# Binder mutations at the interface with a Cse2 family protein

The target is a CRISPR-associated protein of the Cse2 family from Desulfovibrionaceae.

Target sequence: MTGERKHLSSVVAELASVIGHDKFPKGDLAELRRLRPETPPPAYWRLLFDRVPEDWRRKEWQERAWTIVMSGMAIMAPRVHATSAPLGRVMARIGGSTAESRLWQLLRVRGEQLEDHIRMLARFLAAKEERIDWTDLARLLLTADEGKRDAVCRKLARDFYMDNSRQQPANAID

Starting minibinder sequence: DEALKKEFLALFKAYKAKHPEIPRPGELFDAFLDYAQEKFGPGVDPRVLETLMVSDEGYDELMR

Structure prediction before any mutation:
């Protein structure tokens, strides 16, 4: 039954809230962390149909995108999502040539490489105890039109480089 | 510290070479961290091993 289209940011926030909750079953969390996109576990299917509106899951490639979103969120749990933490801004705050390099690798890749880079980025962010706006990564996975995807990539780059011109040479990315 | 990092990365390179059947970086990450925890014993904090794996050198080797 069709209703009002739910914004992607709302879907992302709800998923992150569920996956990051301290009462989320540990077994389900472990399954999501290690899932294989080709054979996703029951926890994925329950979350997909309970929380993701049909408009965002009509095609198999969209279903696959959600395997990566949920897996990345599970990797980062319990610190997953904050709308106040755009990915590019978080990466800029972490700083260094490593953060810049990993962001640009993320922007260059597609398909399985994109999936791999997102999940590894999640592990990097988890090690730093960061939260991010997962809408940023969801849009990279869920935007099929190349022109619109270019806009998503530019937003990430803009967020990263905003104010970098103010950094001191001692704080330079290296 | 640097000695642990060097030993960890050497162990990872050997493990990766022995396990070509694990094609995806995430699966390799998980499998290797379980293996490494066993090798280094309970005295090494699992978070230290995770941090080593996402270091510049660890990440580069993992994604190669």

All structures are computed models of the target and binder together, and all binding outcomes are predictions rather than measurements.

## Binder helix 2 and the loop at Ser55

The first candidate carries the binder mutations Phe29Val and Asp30Ser, and its predicted binding is a loss relative to the template (the best design so far, initially the starting sequence). In the template's helix 2, Phe29 rests against target Met120 and Arg123, while Asp30 forms salt bridges with target Arg34 and Arg123. The candidate gives up both an aromatic ring and a charge, and cannot be placed reliably on the target.

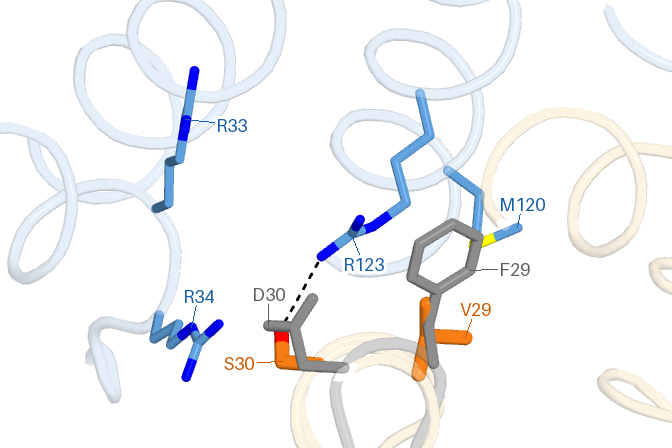
Phe29Val and Asp30Ser near target Arg33, Arg34, Met120 and Arg123, with old side chains gray, new ones orange and target residues blue. Only one of the repeated predictions is pictured each time, with dashes for its possible hydrogen bonds; only those that persist from model to model count as bonds in the text.

With Glu27Gln and Ser55Ala, modeled binding comes out much weaker than for the template. Binder Glu27 only grazes target Arg36, and Ser55 hydrogen-bonds to target Arg102 through its backbone, which alanine also has. The candidate's position is uncertain, and these contacts do not explain so large a drop.

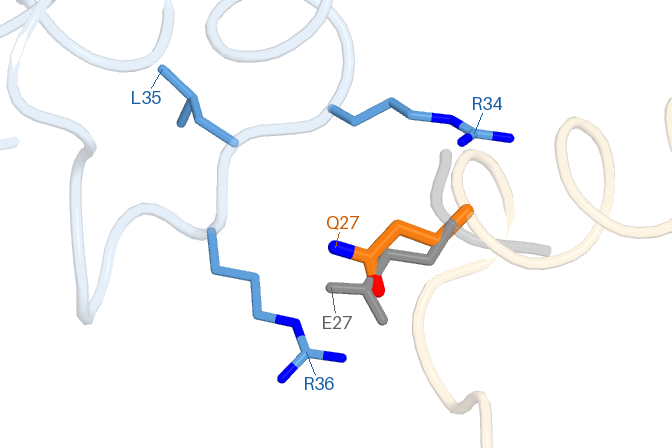
Glu27Gln, overlaid on the template's pose, with target Arg34, Leu35 and Arg36.

Glu27Leu with Phe29Tyr: a worse predicted binder. Leucine removes a charge at the interface edge, and tyrosine adds a hydroxyl to the ring lying against target Met120 and Arg123. That polar group may fit poorly, but no dependable complex emerges and either mutation could be responsible.

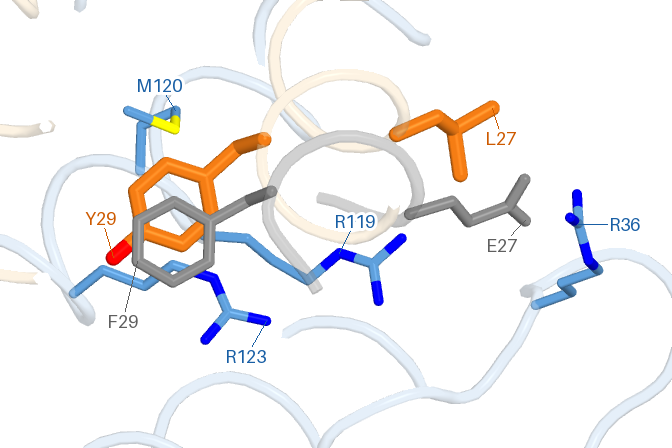
Phe29Tyr and Glu27Leu with target Arg36, Arg119, Met120 and Arg123.

For Ser55Gln, the predicted result is parity with the template. The backbone bond to target Arg102 gives way to packing against target Ala127 and Lys128 and a hydrogen bond to the lysine. Elsewhere, binder Gly26 and Glu50 engage target Arg123, and binder Thr51 meets target Ala127. However, binder Phe29, Val54 and Asp56 lose contact with target Met120, Phe124 and Thr98, respectively. Gains and losses appear to cancel, and the template stays.

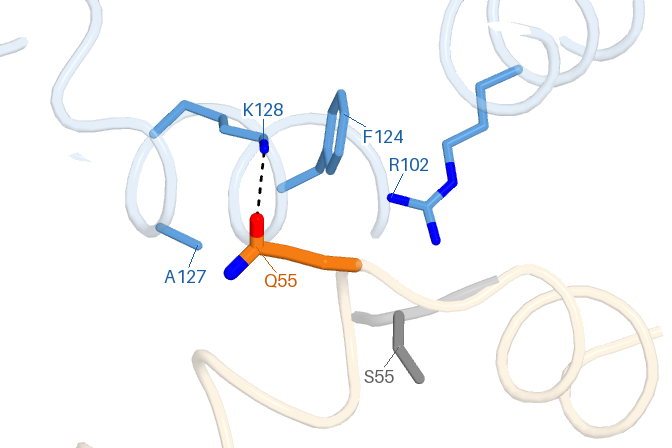
Ser55Gln with target Arg102, Phe124, Ala127 and Lys128.

With Phe29Leu and Asp56Leu, computed binding is weaker than for the template, and the docking is unresolved. Leucine keeps position 29 hydrophobic but lacks the flat ring. At position 56, in helix 4, it can reproduce neither the aspartate's hydrogen bond to target Thr98 nor its salt bridge with target Arg102. Either loss could matter.

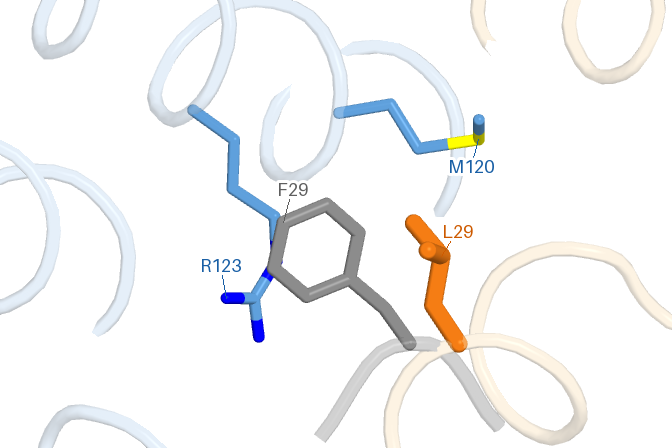
Phe29Leu with target Met120 and Arg123.

Glu27Phe with Ala31Leu: a poorer binder in the prediction. Binder Glu27 makes only glancing contact with target Arg36, and Ala31 has no persistent partner. Added hydrophobic bulk on this part of helix 2 may have nothing suitable to rest on, although the model is too uncertain to show this.

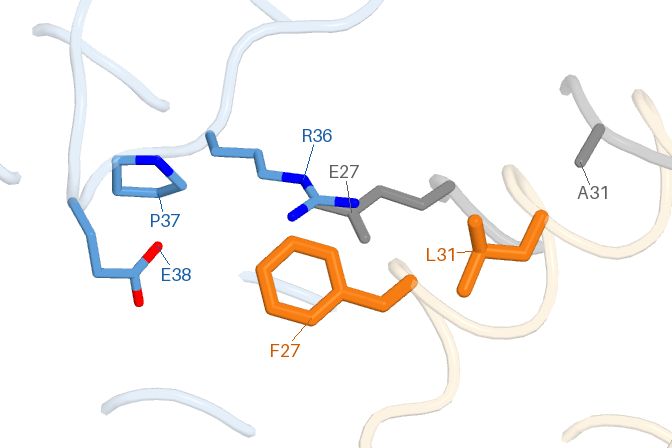
Glu27Phe and Ala31Leu with target Arg36, Pro37 and Glu38.

## Around target Met120, Arg123 and Arg34

For Pro25Phe with Leu62Asp, the prediction is a large loss relative to the template. Binder Pro25 and Leu62 both lie against target Met120, and the proline also touches target Asp116. A bulky ring could crowd this site, while a carboxylate is a poor partner for methionine. No clear binding mode remains to distinguish these explanations.

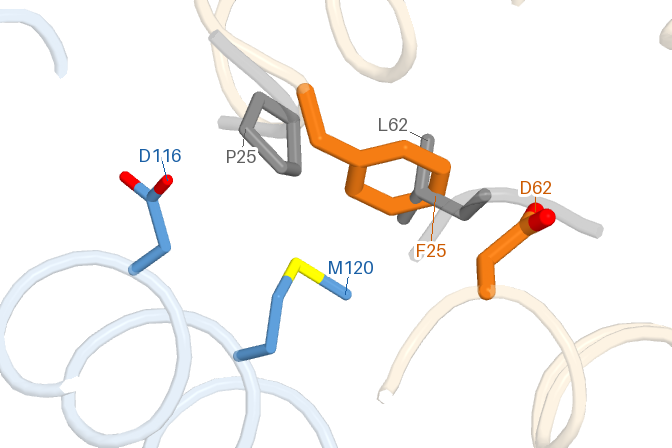
Pro25Phe and Leu62Asp, overlaid on the template's pose, with target Asp116 and Met120.

With Asp34Gln and Val54Ala, binding is predicted to be weaker than for the template. Binder Asp34 pairs with target Arg34, a salt bridge that neutral glutamine cannot form. Binder Val54, in helix 3, nestles against target Arg123 and Phe124, and alanine offers less surface for that packing. Both are plausible costs, though the candidate's placement is unreliable.

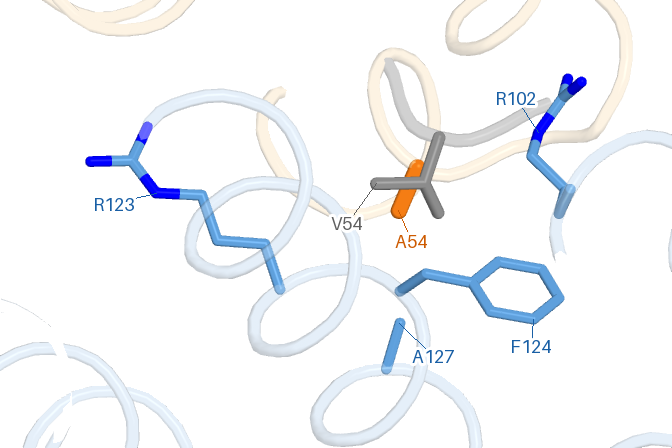
Val54Ala with target Arg102, Arg123, Phe124 and Ala127.

Asp30Ser alone: a better predicted binder, and the new template. The salt bridges to target Arg34 and Arg123 disappear, and serine finds no lasting partner. The binder shifts, however: its Tyr59 gains packing on target Thr98 and a hydrogen bond to target Ser101. Binder Arg24 moves onto target Gln113, leaving both the attraction of target Glu38 and Glu115 and the repulsion of target Arg64. The benefit probably comes from this reseating. The result also implicates Phe29Val in the first candidate's loss.

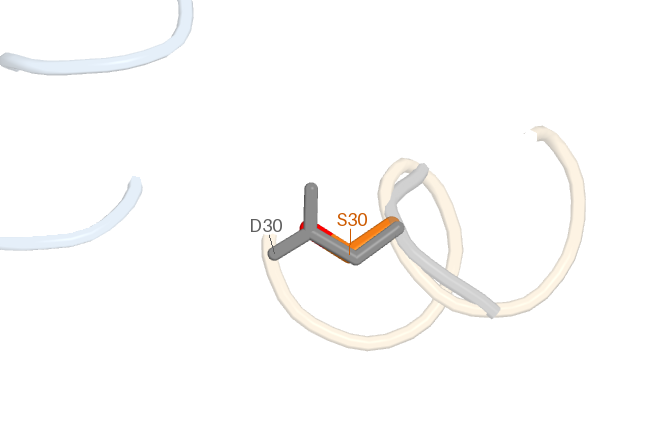
Asp30Ser, with the previous binder overlaid on the new pose and no target residue near enough to draw.

## Binder Arg24 and helix 4

For Arg24His with Leu62Phe, the computed result is a large loss against the template, with no trustworthy docking. Binder Arg24, in a loop, now forms salt bridges with target Glu112 and Asp116, which the shorter, mostly neutral histidine is unlikely to maintain. Phenylalanine at position 62 may also be too large beside target Met120.

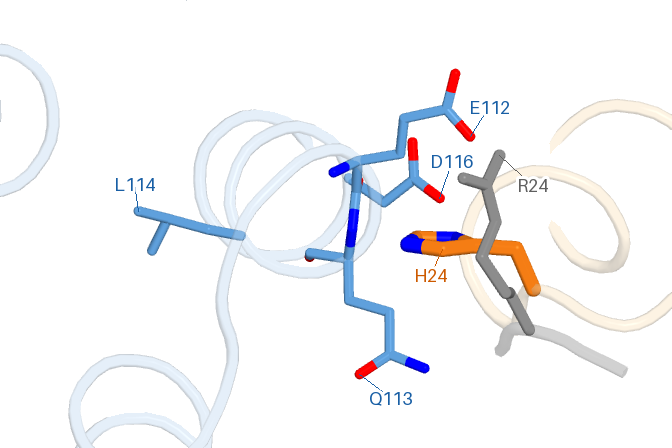
Arg24His, overlaid on the template's pose, with target Glu112, Gln113, Leu114 and Asp116.

With Ser55Ala and Tyr59Glu, predicted binding comes out far weaker than for the template. Binder Ser55 now scarcely reaches target Arg102, whereas Tyr59 lies across target Thr98, Ser101 and Arg102 and hydrogen-bonds to the serine. Losing the ring is a plausible cause, but the complex is poorly defined, and Ser55Ala also featured in an earlier large drop.

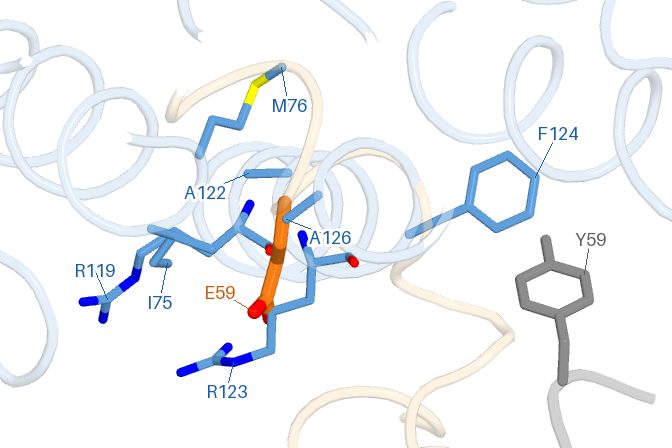
Tyr59Glu, overlaid on the template's pose, with target residues including Arg119, Ala122, Arg123 and Phe124.

Tyr59Met with Met63Leu: a much worse binder in the model, with no settled position on the target. Methionine at position 59 lacks the hydroxyl that bonds to target Ser101. Binder Met63 lies against target Gln105 and His117, where a shorter, branched leucine may fit less well. Hydrophobicity alone seems insufficient for this pair of sites.

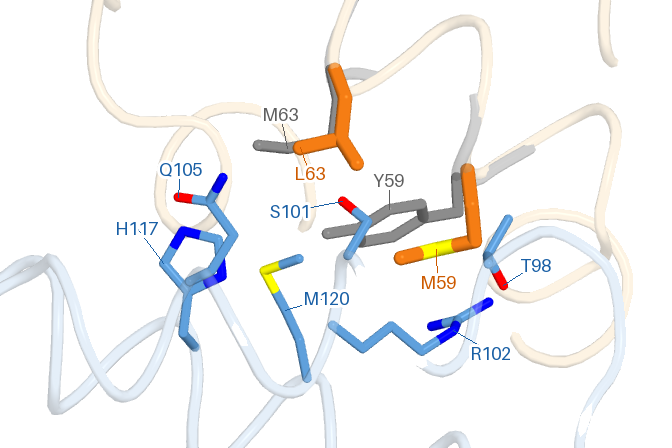
Tyr59Met and Met63Leu, overlaid on the template's pose, with target Thr98, Ser101, Arg102, Gln105, His117 and Met120.

For Ser30Asp with Asp60Glu, the predicted result is a gain over the template, which this candidate replaces. The restored Asp30 has no stable contact here. Binder Asp60 only brushes target Ser97 and Thr98, but the longer glutamate hydrogen-bonds to Ser97 and packs against Thr98, while binder Tyr59 loses its packing on target Ser101. The candidate differs from the starting design only by Asp60Glu, so that mutation is favorable in itself, probably through its extra reach.

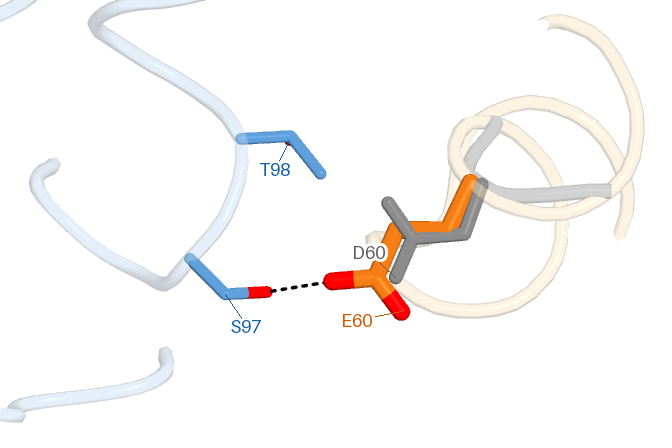
Asp60Glu with target Ser97 and Thr98.

## The target's Ser97 loop and the interface margins

With Val48Glu, modeled binding is much weaker than for the template. Neither side chain at this helix 3 position holds a target contact, yet the binder shifts. Its Asp56 and Glu60 lose hydrogen bonds to target Ser97, its Tyr59 leaves target Thr98, and its Arg24 returns toward target Glu38, Arg64 and Glu115. The new charge may act indirectly, by disturbing the binder's own packing.

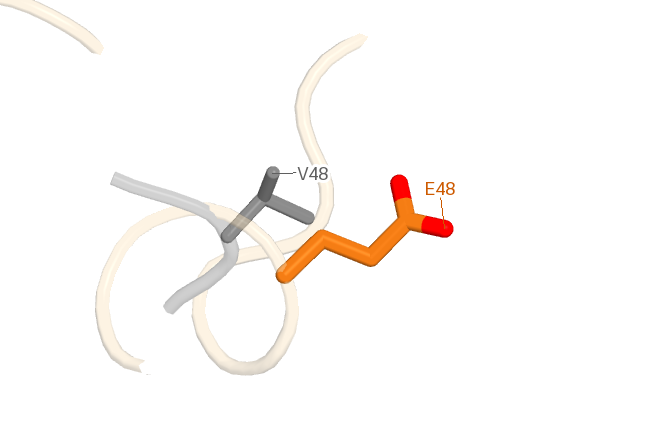
Val48Glu, with no target residue near enough to draw.

Asp56Leu alone: a far worse predicted binder, with an indeterminate pose. In the template, binder Asp56 hydrogen-bonds to the backbone of target Ser97 and also bonds with the Ser97 and Thr98 side chains. Leucine is similarly branched but cannot accept these bonds, which suggests that the loop needs a polar partner here.

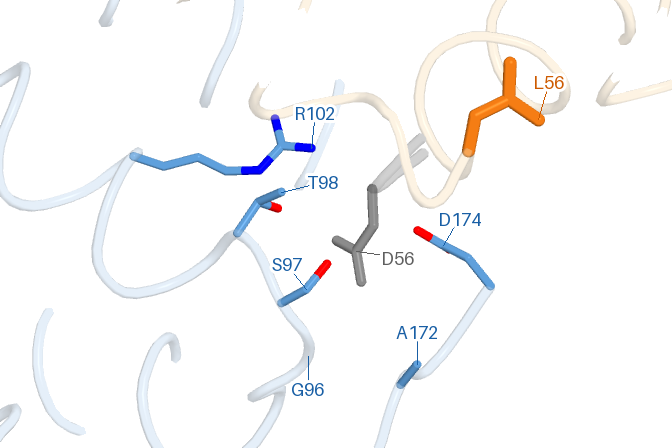
Asp56Leu, overlaid on the template's pose, with target residues including Gly96, Ser97, Thr98 and Arg102.

For Gly43Asp with Gly58Phe, the computed result is a gain over the template, and both mutations are carried forward. Neither position, one in a loop and one in helix 4, keeps a target contact before or after, and binder Ser55 loses its backbone bond to target Arg102. The contacts do not explain the gain. Replacing glycines might steady the binder's fold.

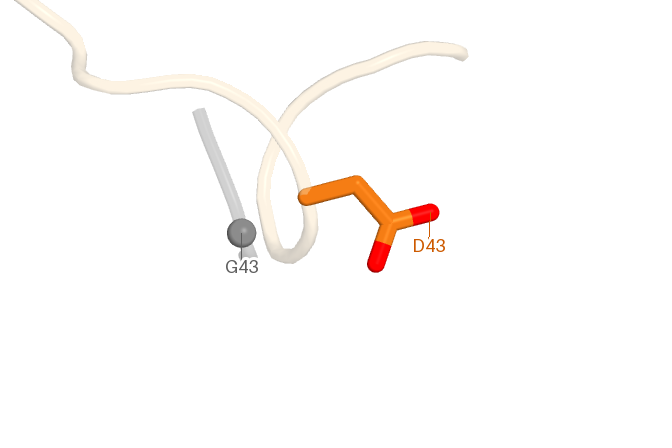
Gly43Asp, with no target residue near enough to draw.

With Glu27Ala and Arg47Asp, predicted binding comes out stronger than for the template, and both are kept. Binder position 27 just skims target Asp116 in either form, so alanine may relieve a mild repulsion. Binder Arg47, paired with target Glu129 at the start, no longer has a regular partner, and aspartate gains none. Neither mutation can be credited separately.

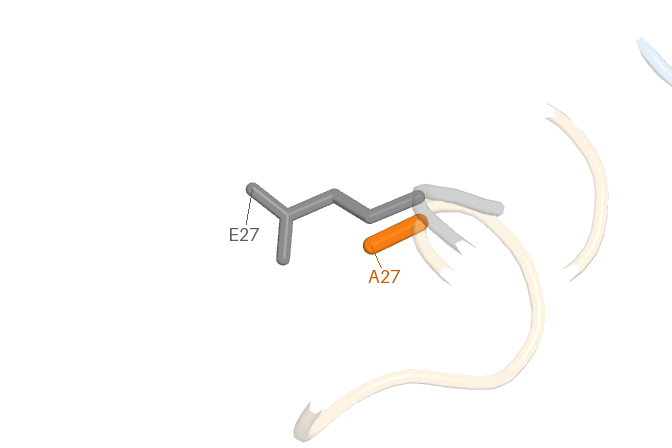
Glu27Ala, with no target residue near enough to draw.

## The whole interface

This last candidate is the best overall, with a confidently modeled interface and far better predicted binding than the starting design. It carries Glu27Ala, Gly43Asp, Arg47Asp, Gly58Phe and Asp60Glu.

Final sequence: DEALKKEFLALFKAYKAKHPEIPRPGALFDAFLDYAQEKFGPDVDPDVLETLMVSDEFYEELMR

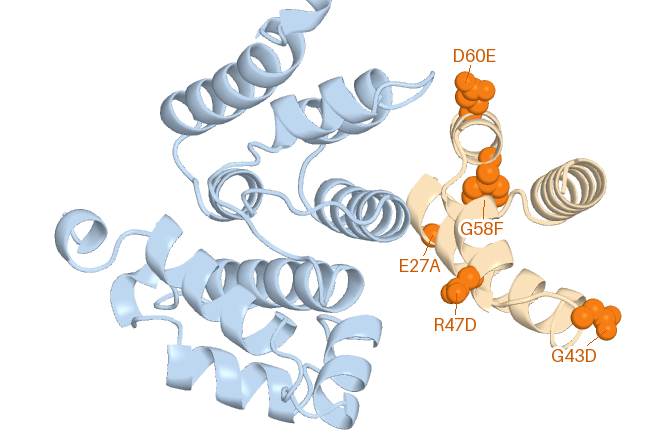
The final complex, with the target pale blue, the binder pale orange and side chains that differ from the start as orange spheres.

The predictions favor a binder whose helix 4 presents hydrogen-bonding side chains to the target's Ser97–Thr98 loop. The firmest evidence is for aspartate at position 56 and glutamate at position 60. Beside them, binder Tyr59 supplies a ring for target Thr98 and Arg102 and a hydroxyl for target Ser101, while binder Met63 lies against target Gln105 and His117.

Along the target helix, the models favor binder Phe29 against target Met120 and Arg123, and binder Val54 against target Arg123 and Phe124, with its backbone bonded to target Arg102. Complementary charges flank this packing: binder Arg24 meets target Glu112 and Asp116, and binder Glu50 meets target Arg123. Binder Asp30 pairs with target Arg119 in the final model, although serine also served at that position. Support for most of these residues comes from contacts or paired mutations, so their individual weight is uncertain.

The predictions argue against leucine at position 56 and glutamate at position 48, even though the latter lies off the contact surface. More tentatively, they disfavor replacing Arg24, Phe29 or Tyr59, or introducing bulk or charge at positions 25 and 62 near target Met120.